# Side-chain replacements in a minibinder for a bacterial SCP domain-containing protein

Target, a bacterial SCP domain-containing protein: MKLINQSLCFFAAMLLICSCSTDPINESEDLTSNLEAPVDVENDIELAQEVLAVLNAHRATLGLNELQWHNYSEDLAVGHSNYMVVQSQPSHDNFYERSAMLQQSGAHIVSENVAYGYMDAESVVQGWLGSPAHKEALEGDYTHTGIGIVKNEMGIPYYTQLFFR

Starting binder: EEYEEEYEEEEYEFGDEYDPELEEEISEKIRTFGELEGFDPSKGDLVLMSPTLEWNENGVPTRLKLARHRIIQ

This is the structural model for those sequences.
């Protein structure tokens, strides 16, 4: 009775040929295309405003102008912080696109600071100030900033801060 | 208990004239510079990263600065 149960395997293999029209390999399903736009995630706006307050207090001690909050920069920063949460890794991926969007709104110089692992506003600002290039961004000749903060599943924040002039 | 500190910088200057390949070139430089080997979000590493991009009056990017600072605890 167990003569030929394997004939069905032959028949099943031939059915796959008919669906070759999906040959695009679903290249469009490649992970790169779904990472760009802002999503419906909440910014930790209270922490973001604390970071700005700490930073502007620091700038005032140096006689520098206050950085003005910029809502579009906030939106871009939140989107990037969420992207980093999804990737489980800090990065500057897609910074060219964020920079270009601000440039199209009139910016000439765009800078970005990213941080991971700092649990409060004072610690992240001190972390950035302790790093030469990040200190340069915090103390730079900019006019506007926006901050997006999203926590991962462990409650650890990813920070993105955009600066422009 | 030994802590490690890594700091890297790169800087690029581009011409003032429009170049249709520049966006992809800059994006690739940003992407490759930002790759973190062995990063594990559960291990308490502290990471700081900063790019800066300058644009001329014609909307052409002219300078890219990249910096990365990682404290491995």
């Amino acid at each position: 009775m167990k003569l030929i149960n394997q004939s069905l395997c032959f028949f099943a293999a031939m059915l796959l040929i008919c669906s070759c029209s999906t040959d695009p390999i679903n290249e469009s399903e490649d992970l790169t295309s779904n990472l760009e736009a802002p999503v419906d995630v909440e910014n930790d706006i209270e922490l973001a405003q604390e970071v700005l307050a700490v930073l502007n207090a620091h700038r005032a001690t140096l006689g520098l102008n206050e950085l003005q909050w910029h809502n579009y920069s906030e939106d871009l920063a939140v989107g990037h912080s969420n992207y980093m949460v999804v990737q489980s890794q800090p990065s500057h991926d897609n910074f060219y696109e964020r920079s270009a969007m601000l440039q199209q709104s009139g910016a000439h110089i765009v800078s970005e600071n990213v941080a991971y692992g700092y649990m409060d506003a004072e610690s992240v600002v001190q972390g950035w100030l302790g790093s030469p290039a990040h200190k340069e961004a915090l103390e730079g000749d900019y006019t506007h900033t926006g901050i997006g903060i999203v926590k991962n599943e462990m409650g650890i924040p990813y920070y993105t801060q955009l600066f422009f002039r | 208990e030994e802590y490690e500190e890594e700091y890297e910088e790169e800087e690029y200057e581009f011409g003032d004239e429009y170049d249709p390949e520049l966006e992809e070139e800059i994006s690739e430089k940003i992407r490759t510079f930002g790759e973190l080997e062995g990063f594990d979000p559960s291990k308490g590493d502290l990471v700081l990263m900063s790019p800066t991009l300058e644009w001329n009056e014609n909307g052409v990017p002219t300078r890219l600065k990249l910096a990365r600072h990682r404290i491995i605890q």

All structures and changes in binding described here were predicted by computation, not measured.

## 1. Ile30→Ser and Trp55→Phe

The binder's helical Ile30 rested against target His92 and Phe95. Its Trp55, on the second strand, lay along target Tyr96, Ser99, Ala100, Gln103 and His108, hydrogen-bonding to Ser99. The candidate came out level in the prediction, so the starting binder remained the working design. Ser30 only grazed its neighbors, and Phe55 lost Tyr96, Ala100 and the Ser99 bond, suggesting that these contacts were dispensable.

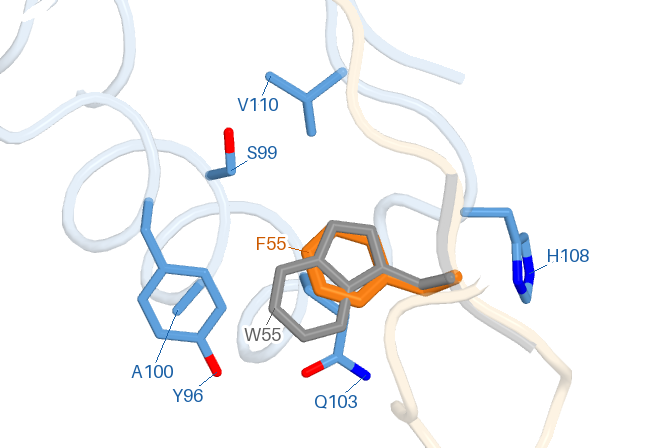
Trp55→Phe near target Tyr96, Ser99 and Gln103, with the old side chain gray, the new one orange and target residues blue. Each close-up shows one of several predicted models, with close polar atoms joined by dashes; only those that persist from model to model count as bonds in the text.

## 2. Leu46→Ile and Thr52→Arg

On the same binder strand, Leu46 touched target Gly117 and Tyr118, and Thr52 hydrogen-bonded to target Ser111. The pair was computed to be neutral and was not kept. Ile46 retained only Tyr118, while Arg52 traded the Ser111 bond for one to target Tyr142, perhaps an even exchange.

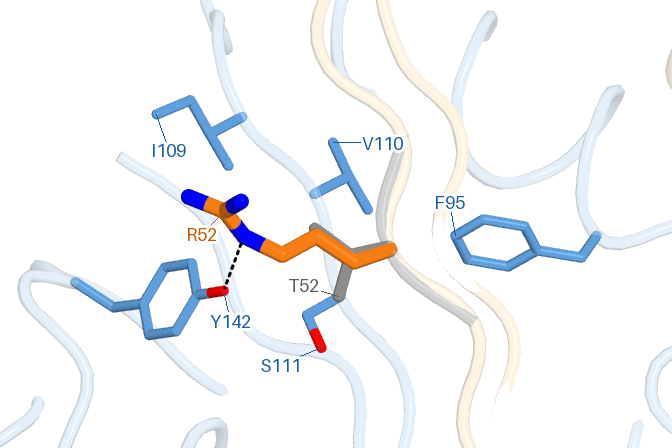
Thr52→Arg with target Ile109, Ser111 and Tyr142.

## 3. Glu23→Ile and Leu46→Met

The binder's helical Glu23 leaned on target Tyr96, near the like-charged Glu97, and Leu46 met target Gly117 and Tyr118. This candidate came out behind in the prediction. Both new side chains kept the packing and the repulsion disappeared, although binder Pro61 left target Tyr96. The contacts offered no clear explanation.

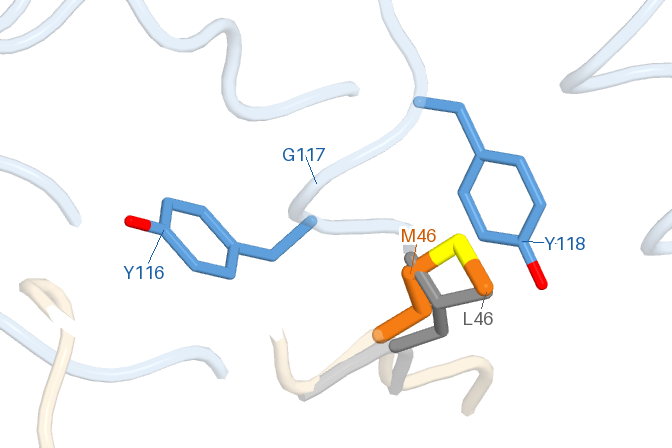
Leu46→Met beside target Gly117 and Tyr118.

## 4. Tyr7→Trp and Trp55→His

Tyr7, on the binder's first strand, covered target Pro132 and hydrogen-bonded to the Ala133 backbone. Trp55 spanned the target surface from Tyr96 to His108. Replacing both was computed to be unfavorable. Trp7 stayed on Pro132 without the hydrogen bond, and the smaller His55 lost Tyr96, Ala100 and the Ser99 bond. Either change could have been responsible.

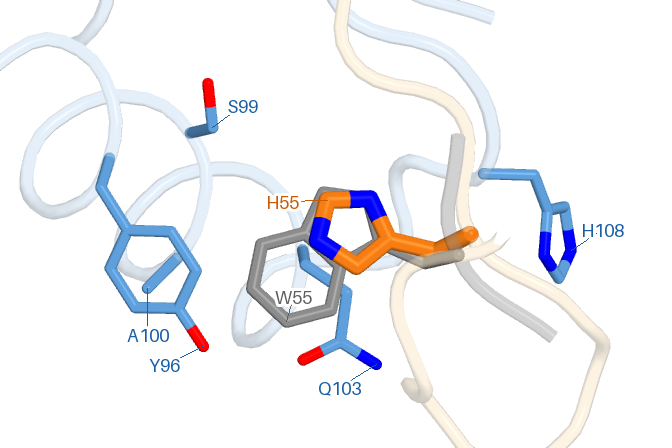
Trp55→His with target Ser99, Gln103 and His108.

## 5. Glu9→Lys and Ile26→Phe

Binder Glu9 brushed target Pro132 and Ala133, while Ile26, in the binder's helix, sat against target Tyr96. The prediction put this candidate behind. Lys9 made no lasting contact, and Phe26 found no partner beyond Tyr96, leaving the cause unclear.

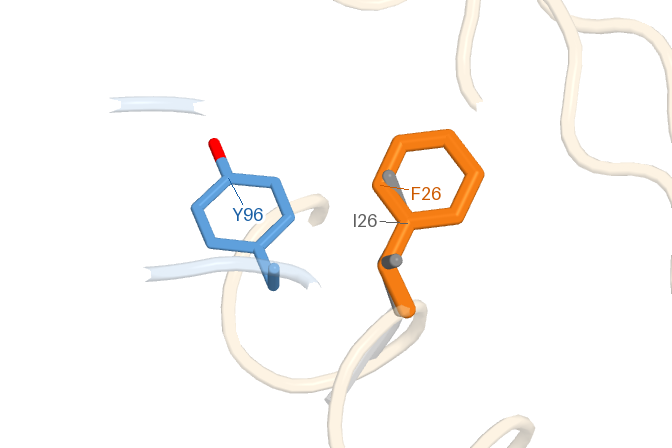
Ile26→Phe against target Tyr96.

## 6. Tyr7→Asp and Asn56→Glu

Binder Tyr7 engaged target Pro132 and Ala133, and the loop residue Asn56 skimmed target His108. The replacements were computed to be unfavorable. Asp7 lost hold of the target, Glu56 merely brushed target Gln103, and binder His69 lost its bond to target Ser131. A short carboxylate was probably a poor substitute for a ring lying on proline.

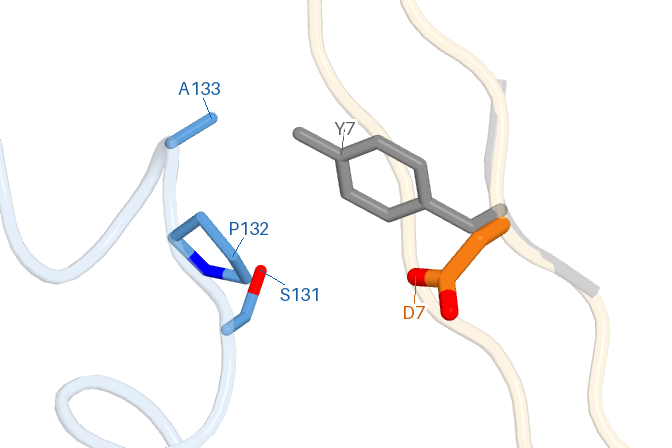
Tyr7→Asp near target Ser131, Pro132 and Ala133.

## 7. Pro41→Leu and Met49→Asn

The backbone of Pro41, in a binder loop, hydrogen-bonded to target Tyr116. Binder Met49 nestled against target Pro90, Ser91 and His92, pairing its backbone with Val114. The candidate came out far behind in the prediction, with no reliable placement on the target. Losing a central hydrophobic side chain or loosening the loop might explain this.

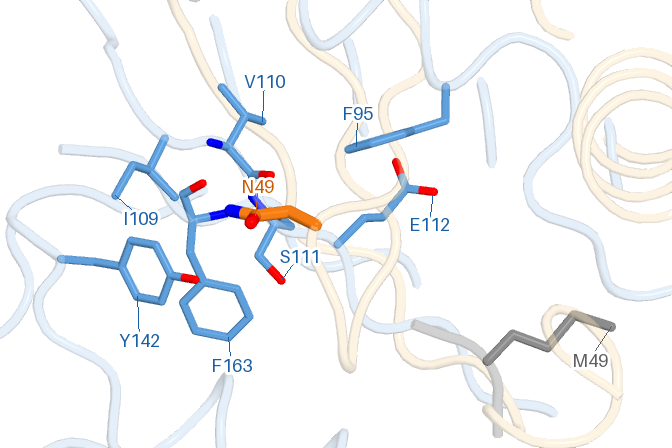
Met49→Asn laid onto the working design's pose, with target Phe95, Ser111 and Glu112 among the residues drawn.

## 8. Leu46→Val and Pro51→Ile

Binder Leu46 contacted target Gly117 and Tyr118, and Pro51 sat mid-strand against target His92, Phe95 and Glu112. This pair was computed to be strongly favorable and gave the new working design. Val46 kept Tyr118. Ile51 kept proline's packing partners, with a backbone bond to target His92 in place of one to Ser111. Both new residues are β-branched and suit strands, and removing proline frees a backbone NH. Since Ile46 had brought no gain in its pairing, position 51 seemed the likelier source, though it was not tested alone.

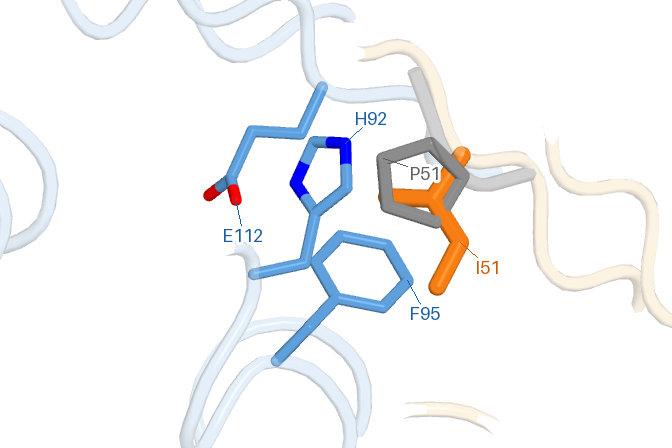
Pro51→Ile among target His92, Phe95 and Glu112.

## 9. Phe39→His and Ser50→Phe

Phe39, in a binder loop, lay against target Gln89, Pro90 and Tyr116. Binder Ser50 hydrogen-bonded to target Asn113 and, through its backbone, to His92 and His134. The change was computed to be strongly unfavorable, and no dependable complex emerged. A phenyl ring may have overfilled serine's tight polar site, and His39 may have weakened the loop's packing.

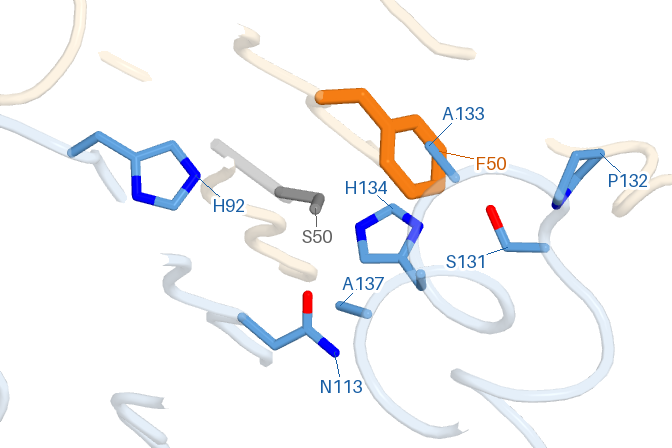
Ser50→Phe laid onto the working design's pose, near target His92, Asn113 and His134.

## 10. Leu48→Ile and Gly59→Leu

Binder Leu48 filled a pocket of target Ala115, Tyr118, Gly127, Trp128 and His134, while Gly59, in a loop, grazed target Gln103. In the prediction the candidate fell behind. Leu59 settled against Gln103, but Ile48 lost Gly127 and a backbone bond to His134, hinting that the pocket preferred leucine's shape.

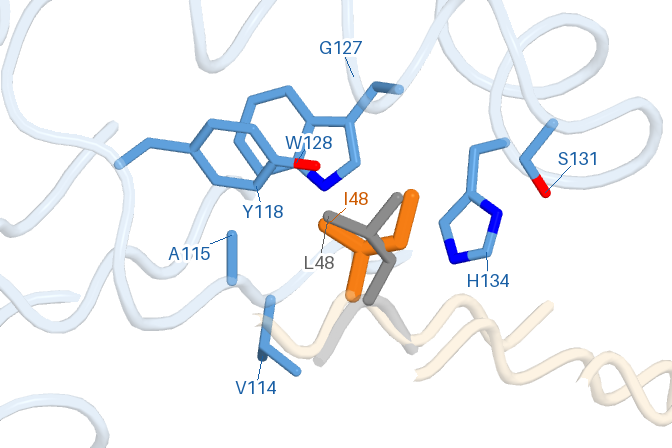
Leu48→Ile with target Ala115, Tyr118, Trp128 and His134.

## 11. Glu23→Met and Glu54→Ala

Binder Glu23 touched target Tyr96 near Glu97, and Glu54 rested on target Ile109. Predicted binding was essentially unchanged, and the pair was not adopted. Both packing contacts survived, while binder Trp55 lost its bond to target Ser99. Removing the repulsion with Glu97 again brought no evident benefit.

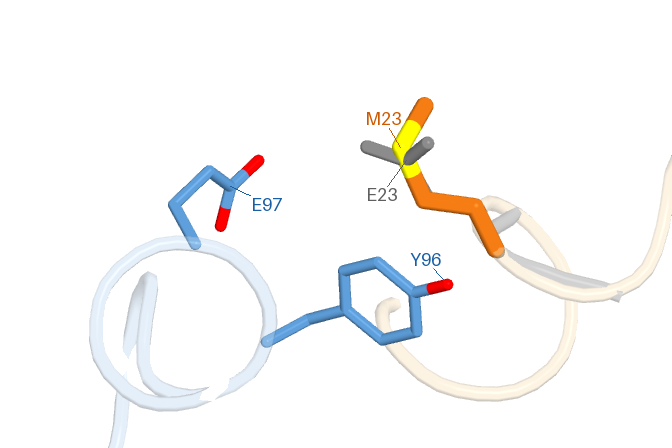
Glu23→Met beside target Tyr96 and Glu97.

## 12. Leu36→Met and Phe39→Leu

Both binder loop residues pressed on target Pro90, with Phe39 also reaching Gln89 and Tyr116. Their replacement was computed to be unfavorable. The new side chains made only glancing contact, and binder Pro41 and Ser42 let go of target Tyr116 and Met154, respectively. The original pair probably kept the loop seated.

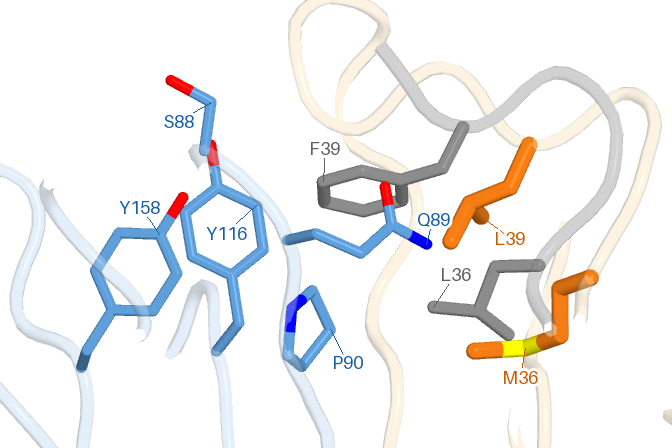
Phe39→Leu and Leu36→Met near target Gln89, Pro90 and Tyr116.

## 13. Ile51→Val and Trp55→Tyr

Binder Ile51 lay against target His92, Phe95 and Glu112, and Trp55 stretched from target Tyr96 to His108. This candidate came out ahead in the prediction and became the working design. Val51 kept the packing, its backbone bond returning from target His92 to Ser111. Tyr55 gave up Tyr96 but hydrogen-bonded to target Ser99 and the Ala100 backbone. A hydroxyl-bearing ring plausibly suited this partly polar surface, although valine may have contributed too.

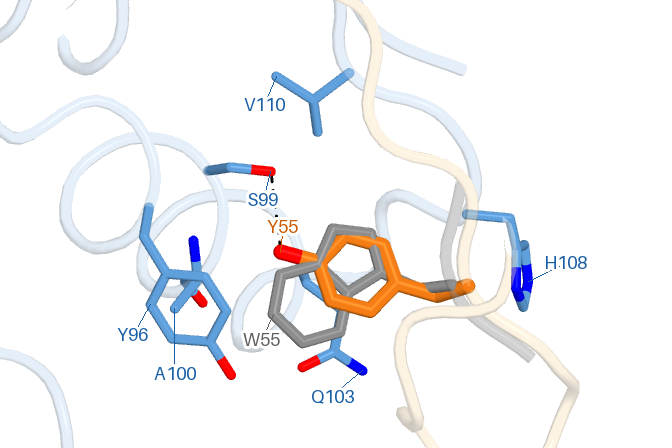
Trp55→Tyr with target Ser99, Ala100, Gln103 and His108.

## 14. Phe39→Ile and Tyr55→Leu

Binder Phe39 covered target Gln89, Pro90 and Tyr116, while Tyr55 bonded to target Ser99 and Ala100. The prediction left this candidate far behind. Ile39 disengaged, binder Pro41 lost its bond to target Tyr116, and Leu55 retained only target Gln103 and His108. Removing both rings apparently weakened both ends of the interface.

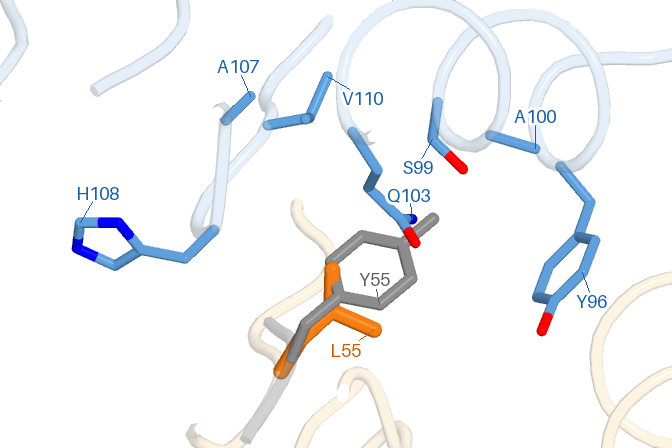
Tyr55→Leu near target Ser99, Gln103 and His108.

## 15. Tyr7→Ile and Val51→His

Binder Tyr7 met target Pro132 and Ala133, and Val51 fitted among target His92, Phe95 and Glu112. Together the replacements were computed to be strongly unfavorable. Ile7 made no steady contact, and His51 lost side-chain packing with Glu112 and the backbone bond to target Ser111. A polar ring probably fitted poorly where compact aliphatic residues had served, compounding the loss of tyrosine.

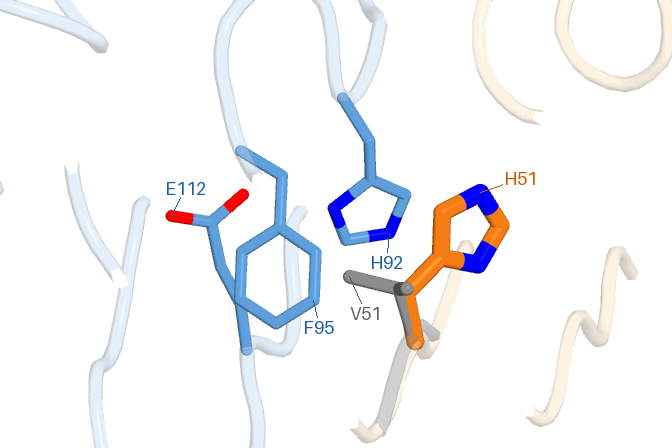
Val51→His among target His92, Phe95 and Glu112.

## 16. Tyr18→Thr and Gly59→Asp

Of these binder loop residues, Tyr18 had no regular target partner and Gly59 brushed target Gln103. The candidate drew level in the prediction and was set aside. Thr18 remained unengaged, and Asp59 hydrogen-bonded to Gln103, while binder Tyr55 lost packing with target Ser99. A bond at the rim may have been worth little against competing water.

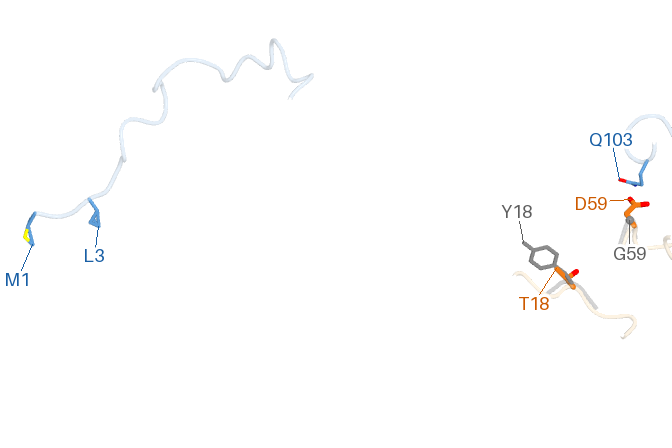
Gly59→Asp and Tyr18→Thr, with target Met1, Leu3 and Gln103 drawn.

## 17. Glu23→Leu and Pro41→Ile

Binder Glu23 contacted target Tyr96 close to Glu97, and Pro41 touched target Tyr116 and Met154. This combination was computed to be unfavorable. Leu23 kept Tyr96 and Ile41 added target Ser88, although binder Ser42 left Met154. The contacts explained little, and proline's stiffening of the loop may have mattered more.

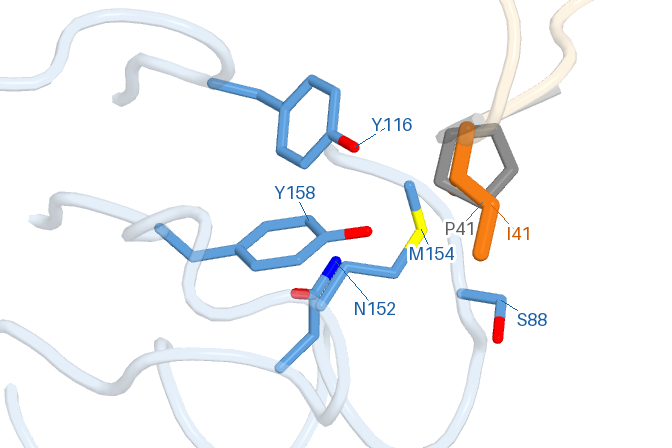
Pro41→Ile with target Ser88, Tyr116 and Met154.

## 18. Ile26→Glu and Tyr55→Gln

Binder Ile26 rested on target Tyr96, and Tyr55 lay along target Ser99, Gln103 and His108. The candidate came out far behind in the prediction. Glu26 hydrogen-bonded to Tyr96 and Gln55 to Gln103, but the bonds to target Ser99 and Ala100 vanished. Flexible polar side chains probably could not replace the original hydrophobic and aromatic surfaces.

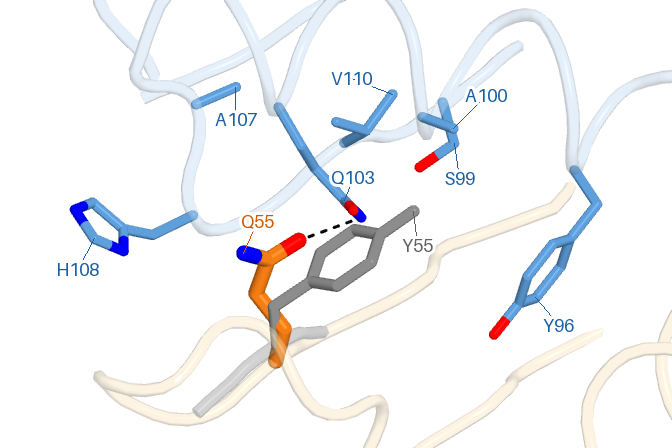
Tyr55→Gln near target Ser99, Ala100 and Gln103.

## What the target wants from a binder

The best design carried Leu46→Val, Pro51→Val and Trp55→Tyr, and came out far ahead of the start in the prediction.

Final binder: EEYEEEYEEEEYEFGDEYDPELEEEISEKIRTFGELEGFDPSKGDVVLMSVTLEYNENGVPTRLKLARHRIIQ

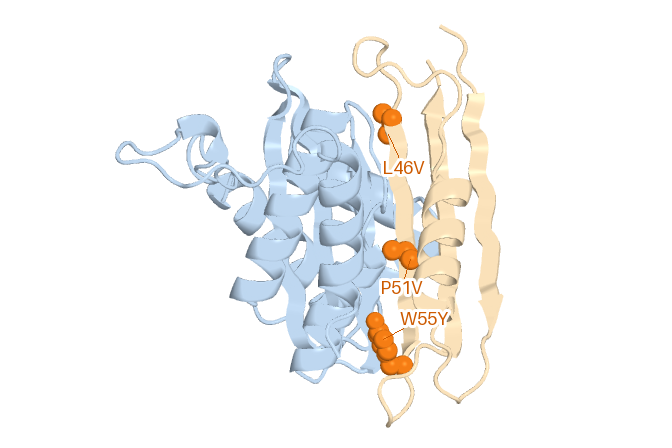
The final complex, with the target pale blue, the binder pale orange and side chains that differ from the start as orange spheres.

Because replacements came in pairs, preferences at single positions remain inferences. The predictions favor a binder strand, residues 46 to 55, whose backbone pairs with target His108 through Tyr116. Along it they favor valine at 46, leucine at 48 in the Tyr118 and Trp128 pocket, methionine at 49 against Pro90 and His92, and a small polar serine at 50. Position 51 appears to need valine or isoleucine against target Phe95. Position 55 suits a sizeable aromatic ring, preferably tyrosine bonding to target Ser99 and Ala100.

Around that strand, the predictions favor keeping binder Tyr7 on target Pro132, Ile26 on target Tyr96, and the loop's Leu36, Phe39 and Pro41 around target Pro90 and Tyr116. They argue against bulk at binder position 50, proline or histidine at 51, and histidine, leucine or glutamine at 55. Neither extra contacts with target Gln103 nor removal of the charge near target Glu97 brought a predicted gain.